Side-chain replacements in an antibody Fv against an anti-sigma factor antagonist

The target was an anti-sigma factor antagonist from Spirochaetota, possibly a single domain of the full protein. The site was a mostly helical surface with an adjoining loop. All structures and outcomes described here were predicted by a model, and none was measured.

Target: MKYVLEEGKGSVTIKIEEELLNTQNSEELKTILNELYIKGNRQIEMDLSRVKATNSSGIGKILFFYKKLSEEGGSLKIKAISKDLKETFKLLRLDKLFNL

Starting Fv: VH: DVQLQESGPSLVKPSQTLSLTCSVTGDSISSNAWSWIRKFPGNRLEYMGFVSGNGKIFYNPSLKSRISITRDTSKNQYYLDLNSVTTEDTATYYCANQSGDYWGQGTLVTVSA VL: DIVLTQSPATLSVTPGNSVSLSCRASQSIDKLLHWYQQKSHESPRLLIKYASTLLSGIPSRFSGSGSGTDFTLSINSVETEDFGMYFCQQRLTRNLTFGGGTKLEIK

Predicted structure:
């Protein structure tokens, strides 16, 4: 999976450089997010601006880490999102969860 | 070709502090996370904790009151201090990167009067 | 804390035969499990990342499988160099706990 990490003040941003978040690269995303988590990051931001589509696996991984970080007083935020993916989130009623 | 090497005393008296150094070559310690692990007699491994390149730390709760893991980026070294040792702290101590691909050779530390 | 239970504690095998080593987690860890080998007087060696990803330079006779709570390390046609300790390690939490180990020894 192509991605870029940017370390900010008290947070880390992962930018997904893929147009499709499919089952295979969703597993890679889970691994990357987990490695950030075990290094002690609790404020994680996602830039999904290049992601045009995803499936239930991709949504599931994002929700898993949203819940995991929230339970420990951290956050998983969506910093940027494509128009098409935002519509998918609205249809799934996830837009309020991520303040979209 | 990252290499890690433990150094420090092989014998420590009970109630004293066990202090070890890990020297890292082939990578900057500021760019990764670095762990201490120990192996007891009887082949049990215990994860002790880590220090990250940006100073984040974690200590195993079983050791939290006694353990300190620190770093010196100018020397490219990180350190273990374990306070108030007993004979139950006798083990082989390893430094390793957190991903687990690079390990030191290990150093046996015996706690004995 | 997450407990990893490895079984059997000791496994005796004649070289050339195949074996499977078990690691069971006390809660689901998805595929966030590493396998290590440790031979006598050596440091641990990472064999498999994330349940099934074989590291470069590890012989193809090693493989891993499983997800959730039940994990298996398989060695096809055990060679004399394979004898030693095998440990699983979970990577779901910052306390990267290890299993108790399985000793693979010659029968």

Numbering runs sequentially along each chain and follows no antibody scheme. The target's helices contributed Glu27, Lys30, Thr31, Asn34, Glu35, Tyr37, Ile38, Lys39, Phe64, Phe65 and Lys68 to the site, and the loop added Gly40 and Arg42. Each round was built on the best design so far, called the working design.

Round 1 made the replacement light-chain Leu32Phe in CDR-L1, where the leucine rested against target Asn34. The model flagged an affinity gain, and the variant became the working design. The phenylalanine kept Asn34 and also reached target Lys30. Its broad ring probably covered more of the helix, including the lysine's hydrocarbon stem.

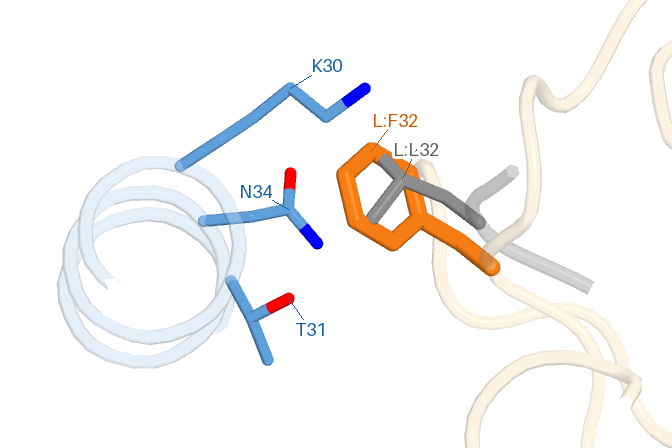
Light-chain Leu32Phe beside target Lys30, Thr31 and Asn34, with the old side chain in gray, the new one in orange and the target's residues in blue. These views use one predicted model apiece and draw its polar contacts as dashes; the description keeps to bonds found in a majority of the models.

Round 2 tried light-chain Arg94Phe in CDR-L3. The arginine touched target Ile38 and held its positive charge near target Arg42. In this model, the replacement left the binder no better or worse at binding, and it was not kept. The ring met target Tyr37, Ile38, Gly40 and Arg42, and the charge repulsion was gone. Light-chain Arg91 lost contact with Ile38, however, so adjustments nearby may have offset the benefit.

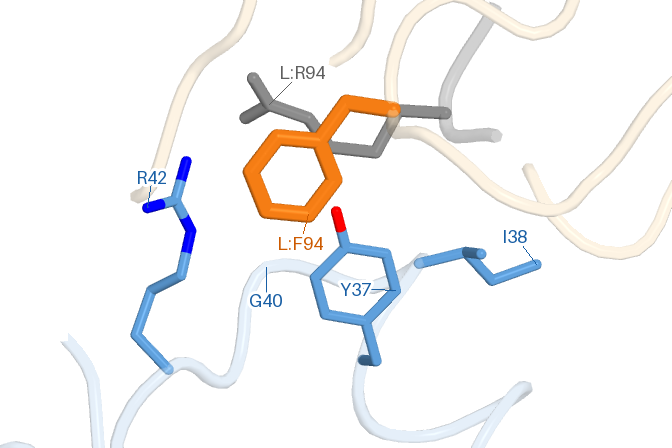
Light-chain Arg94Phe with target Tyr37, Ile38, Gly40 and Arg42.

Round 3 tested heavy-chain Gln98Tyr in CDR-H3. The glutamine hydrogen-bonded to the backbone of target Ile38 and lay against Lys39. Carrying the tyrosine, the binder was predicted to bind far worse, and the variant was dropped. The model could not place it reliably on the target. A rigid ring probably could neither fit the space nor reproduce the amide's backbone bond.

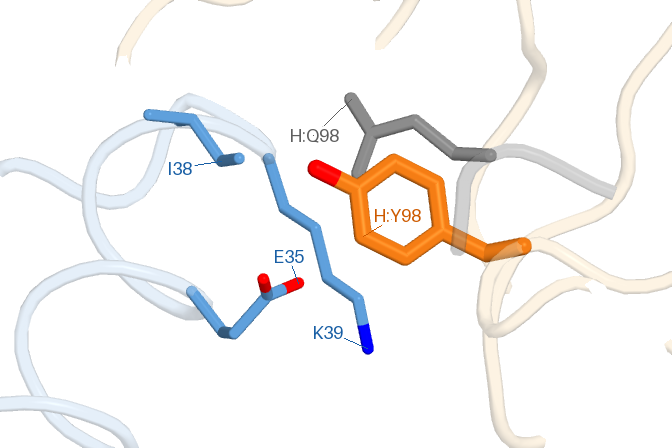
Heavy-chain Gln98Tyr with target Glu35, Ile38 and Lys39.

Round 4 made light-chain Arg94Leu, again replacing the arginine that touched target Ile38 near Arg42. This was flagged as a predicted affinity gain and carried forward. The leucine settled against target Tyr37 and Ile38, and light-chain Arg91 stayed on Ile38. Phenylalanine had also removed the charge, so the advantage likely depended on a smaller hydrophobic side chain fitting this patch better.

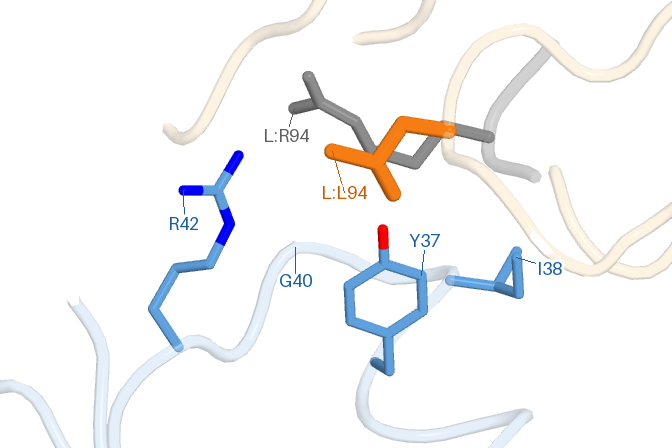
Light-chain Arg94Leu with target Tyr37, Ile38, Gly40 and Arg42.

Round 5 introduced light-chain Leu55Glu at a CDR-L2 position with no lasting target contact. Modelled binding appeared unchanged, and the leucine stayed. The glutamate also made no stable contact, so its charge presumably lay too far away to matter.

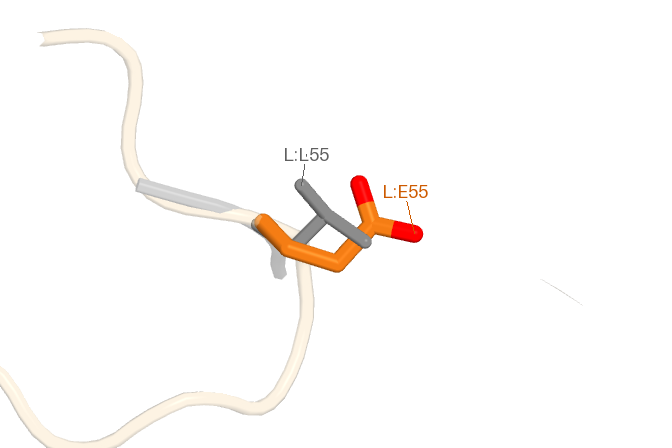
Light-chain Leu55Glu, with no target residue near enough to draw.

Round 6 tried heavy-chain Lys56Tyr in CDR-H2, where the lysine touched target Gly40 and hydrogen-bonded to Asn41. The variant was predicted to bind worse than the working design and was set aside. The tyrosine lay against target Gly40 and Arg42 without the Asn41 bond. Light-chain Lys31 gained a hydrogen bond to target Thr31, but light-chain contacts with target Lys30, Glu35 and Phe64 thinned. In this background, the losses apparently outweighed the gains.

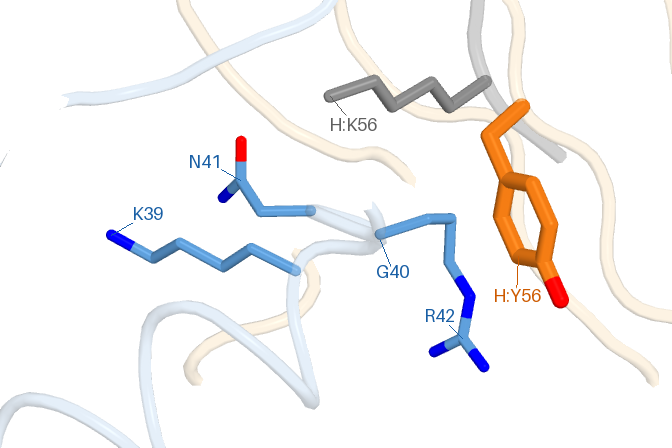
Heavy-chain Lys56Tyr with target Lys39, Gly40, Asn41 and Arg42.

Round 7 combined light-chain Tyr50Asn/Leu92Gln/Leu96Val. Tyr50 covered target Thr31, Asn34 and Glu35, hydrogen-bonding to the latter two. Leu92 bonded through its backbone to target Lys68, and Leu96 touched target Ile38. The model flagged a large affinity loss, and the set was discarded. The pose moved, with Asn50 only grazing Thr31 and Val96 only grazing Ile38, while Gln92 kept the backbone bond. Shortening two contacting side chains plausibly loosened the fit, though their effects could not be separated.

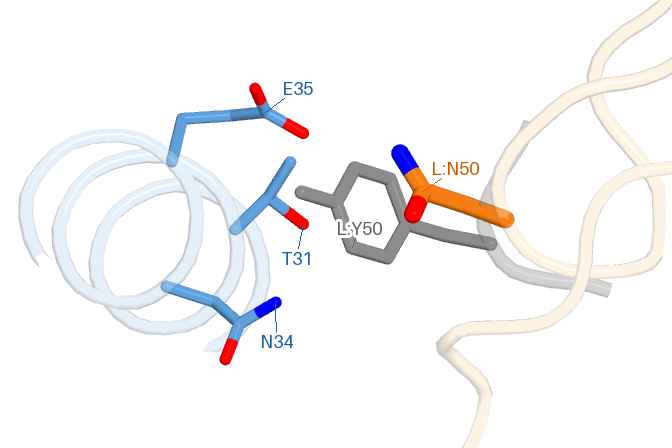
Light-chain Tyr50Asn with target Thr31, Asn34 and Glu35.

Round 8 tested heavy-chain Lys56Thr, replacing the lysine that reached target Gly40 and Asn41. In this model, the binder became far worse at binding, so the lysine remained. Threonine touched only Gly40, and light-chain Arg91 and Leu96 both came off target Ile38. The short side chain reached neither Asn41 nor Arg42, which may explain why it fared worse than tyrosine.

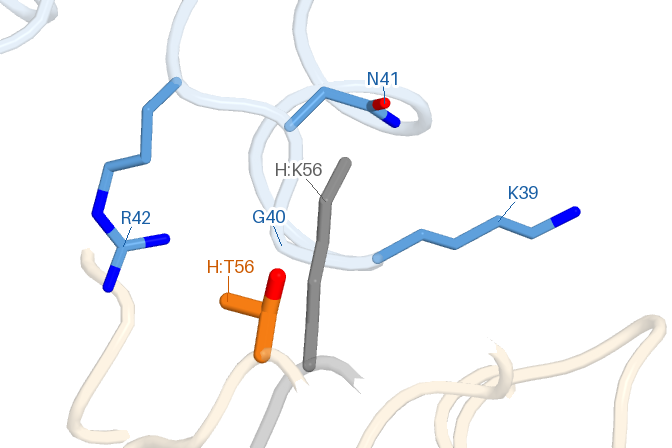
Heavy-chain Lys56Thr with target Lys39, Gly40, Asn41 and Arg42.

Round 9 made light-chain Ala51Val in CDR-L2, where the alanine had no regular contact with the target. The variant was expected to bind like the working design and was not adopted. Valine also stayed clear of the target. Light-chain Lys31 lost its contacts with target Glu27 and Lys30, which suggested that these contributed little.

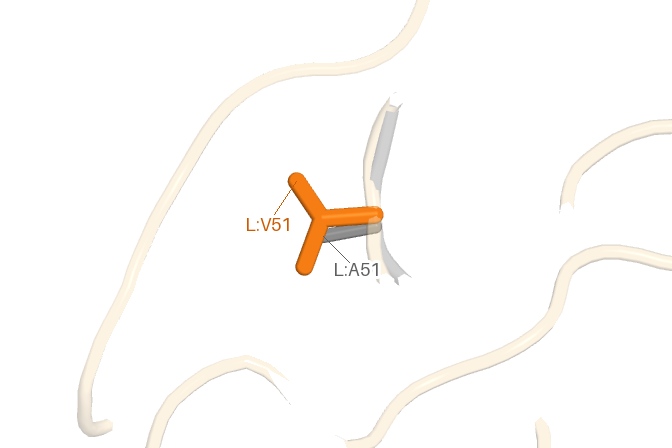
Light-chain Ala51Val, with no target residue within drawing range.

Round 10 joined heavy-chain Phe50Asn/Asn54Lys with light-chain Lys31Phe. Phe50 lay over target Lys39 and Gly40, Asn54 brushed target Glu7, and Lys31 touched target Lys30 and formed a salt bridge with Glu27. A large drop in affinity was predicted, and none of the three was kept. Lys54 gained a salt bridge to target Glu7 and hydrogen bonds to the backbone of Gly8 and Ser11, while Phe31 met target Lys30 and Thr31. Asn50 lost hold of the target. Losing that aromatic cover may have outweighed the new peripheral bonds, but no replacement was tested alone.

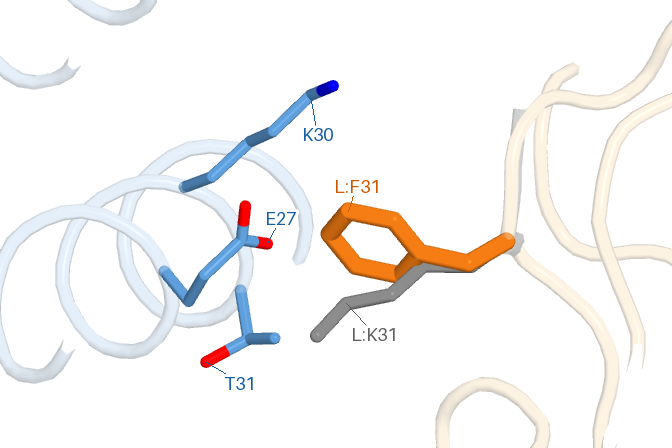
Light-chain Lys31Phe with target Glu27, Lys30 and Thr31.

Round 11 tried light-chain Phe32Asn. The phenylalanine by then contacted target Lys30, Asn34 and Phe64. Modelled binding worsened, and the ring was retained. Asparagine only skimmed target Thr31 and Asn34, and was probably too small and polar to cover the same surface.

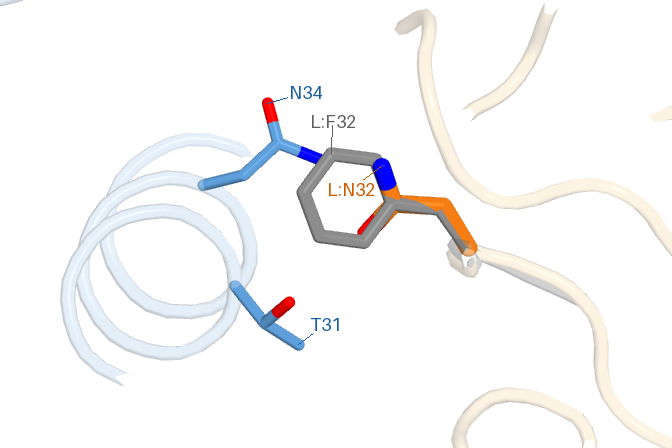
Light-chain Phe32Asn near target Thr31 and Asn34, with the old binder overlaid on the new pose.

Round 12 tested light-chain Phe32Tyr, adding a hydroxyl to the ring that met target Lys30, Asn34 and Phe64. Carrying it, the binder was predicted to bind worse, and phenylalanine stayed. Tyrosine kept those contacts and added target Phe65, so the contacts did not explain the loss. One possibility was the cost of burying a hydroxyl among nonpolar rings without a bonding partner.

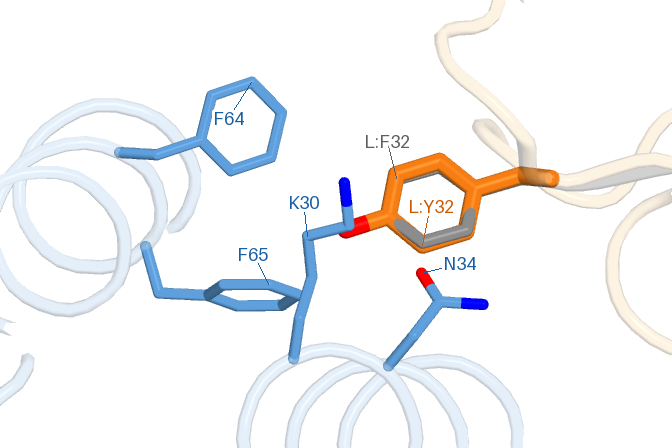
Light-chain Phe32Tyr with target Lys30, Asn34, Phe64 and Phe65.

Round 13 made heavy-chain Ile29Val at a CDR-H1 position that did not engage the target. The model flagged no real change in affinity, and the working design stood. Valine did not engage it either. Light-chain Lys31 again let go of target Glu27 and Lys30 at no evident cost.

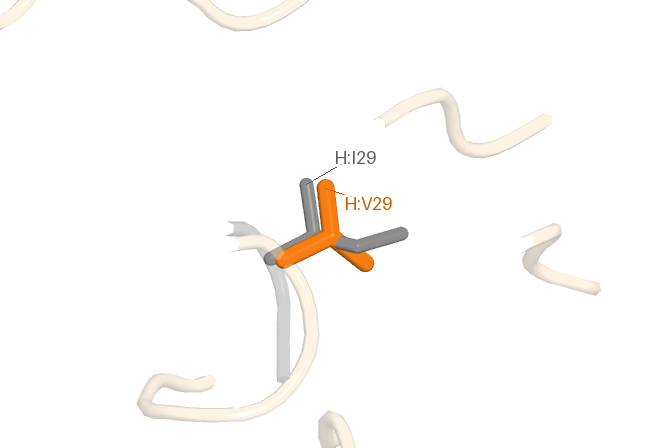
Heavy-chain Ile29Val, with no target residue close enough to show.

Round 14 tried heavy-chain Ser99Gly in CDR-H3, where the serine hydrogen-bonded to target Glu35. In this model, binding was neither better nor worse, and the serine was kept. Glycine lost the bond, and several nearby contacts rearranged. The bond seemed dispensable, perhaps because light-chain Tyr50 also served Glu35.

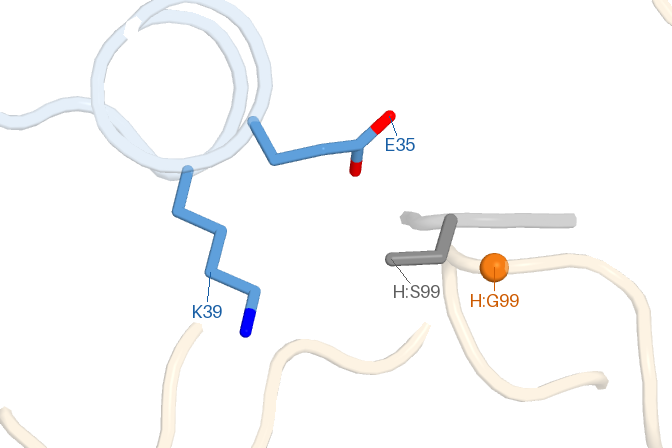
Heavy-chain Ser99Gly with target Glu35 and Lys39.

Round 15 tested heavy-chain Ala33Lys in CDR-H1, where the alanine sat against target Lys39. The variant was predicted to bind far worse and was dropped. No dependable bound arrangement emerged. A long, positive side chain probably both crowded and repelled the target's lysine.

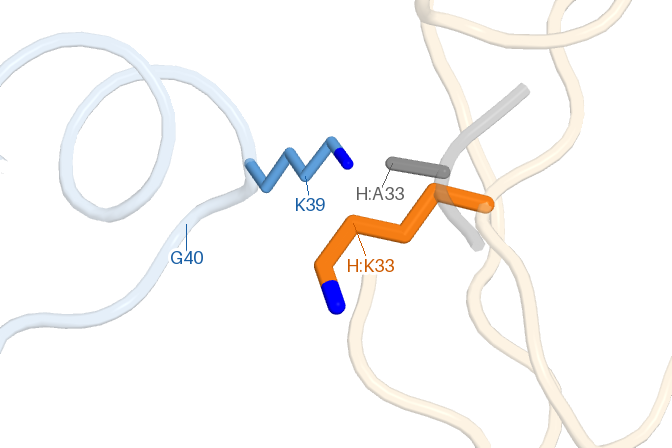
Heavy-chain Ala33Lys with target Lys39 and Gly40.

Round 16 combined heavy-chain Ile29Val/Gly53Ser/Lys56Tyr. Ile29 and Gly53 had no persistent target contacts, while Lys56 touched target Gly40 and bonded to Asn41. The model flagged an affinity gain, and all three entered the working design. Tyr56 rested on target Arg42, Val29 and Ser53 stayed off the target, and light-chain Tyr50 lost its close fit against target Glu35 but kept the hydrogen bond. Separately, Ile29Val had been neutral and Lys56Tyr unfavorable, and the contacts did not account for the reversal. Ser53 may have reshaped CDR-H2 to suit the tyrosine, but it was never tested alone.

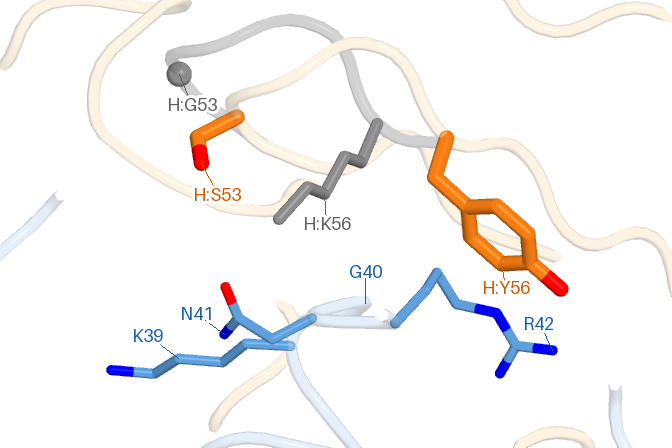
Heavy-chain Lys56Tyr and Gly53Ser with target Lys39, Gly40, Asn41 and Arg42.

The best design overall carried light-chain Leu32Phe/Arg94Leu and heavy-chain Ile29Val/Gly53Ser/Lys56Tyr. It was predicted to bind far better than the start, with a confidently modelled interface.

Final Fv: VH: DVQLQESGPSLVKPSQTLSLTCSVTGDSVSSNAWSWIRKFPGNRLEYMGFVSSNGYIFYNPSLKSRISITRDTSKNQYYLDLNSVTTEDTATYYCANQSGDYWGQGTLVTVSA VL: DIVLTQSPATLSVTPGNSVSLSCRASQSIDKFLHWYQQKSHESPRLLIKYASTLLSGIPSRFSGSGSGTDFTLSINSVETEDFGMYFCQQRLTLNLTFGGGTKLEIK

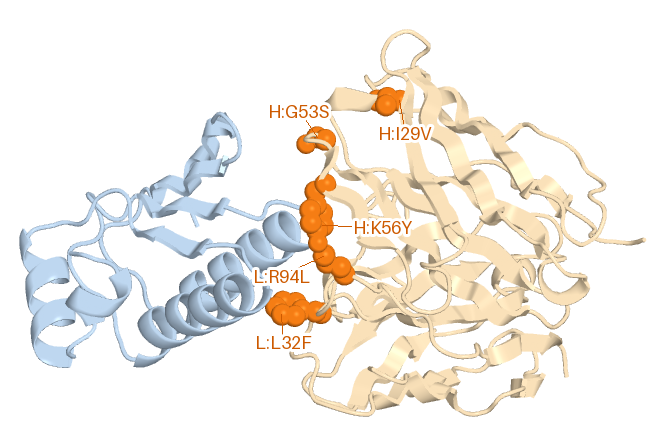
The whole final complex, with the target in pale blue, the binder in pale orange and the side chains that differ from the start as orange spheres.

Taken together, the predictions favored fitted nonpolar cover on the target's helical face. Phenylalanine at light-chain 32 suited target Lys30, Asn34 and Phe64 better than leucine, asparagine or tyrosine. Leucine at light-chain 94 suited target Tyr37 and Ile38 better than arginine or phenylalanine. Around target Ile38 and Lys39, the model preferred the backbone-bonding glutamine at heavy-chain 98 and a small residue at heavy-chain 33. Light-chain Tyr50 and Leu96 and heavy-chain Phe50 also looked worth keeping, though they were changed only in combinations. Light-chain Arg91 and Leu92 supplied backbone bonds to target Asn34 and Lys68, and light-chain Asp30 paired with target Lys30.

Beside the target loop, the predictions favored a long side chain at heavy-chain 56, either lysine or, when accompanied by heavy-chain Val29 and Ser53, tyrosine. They argued against threonine there, against bulk or positive charge next to target Lys39, and against trading broad hydrophobic contacts for short polar side chains. Single replacements away from the interface made little predicted difference.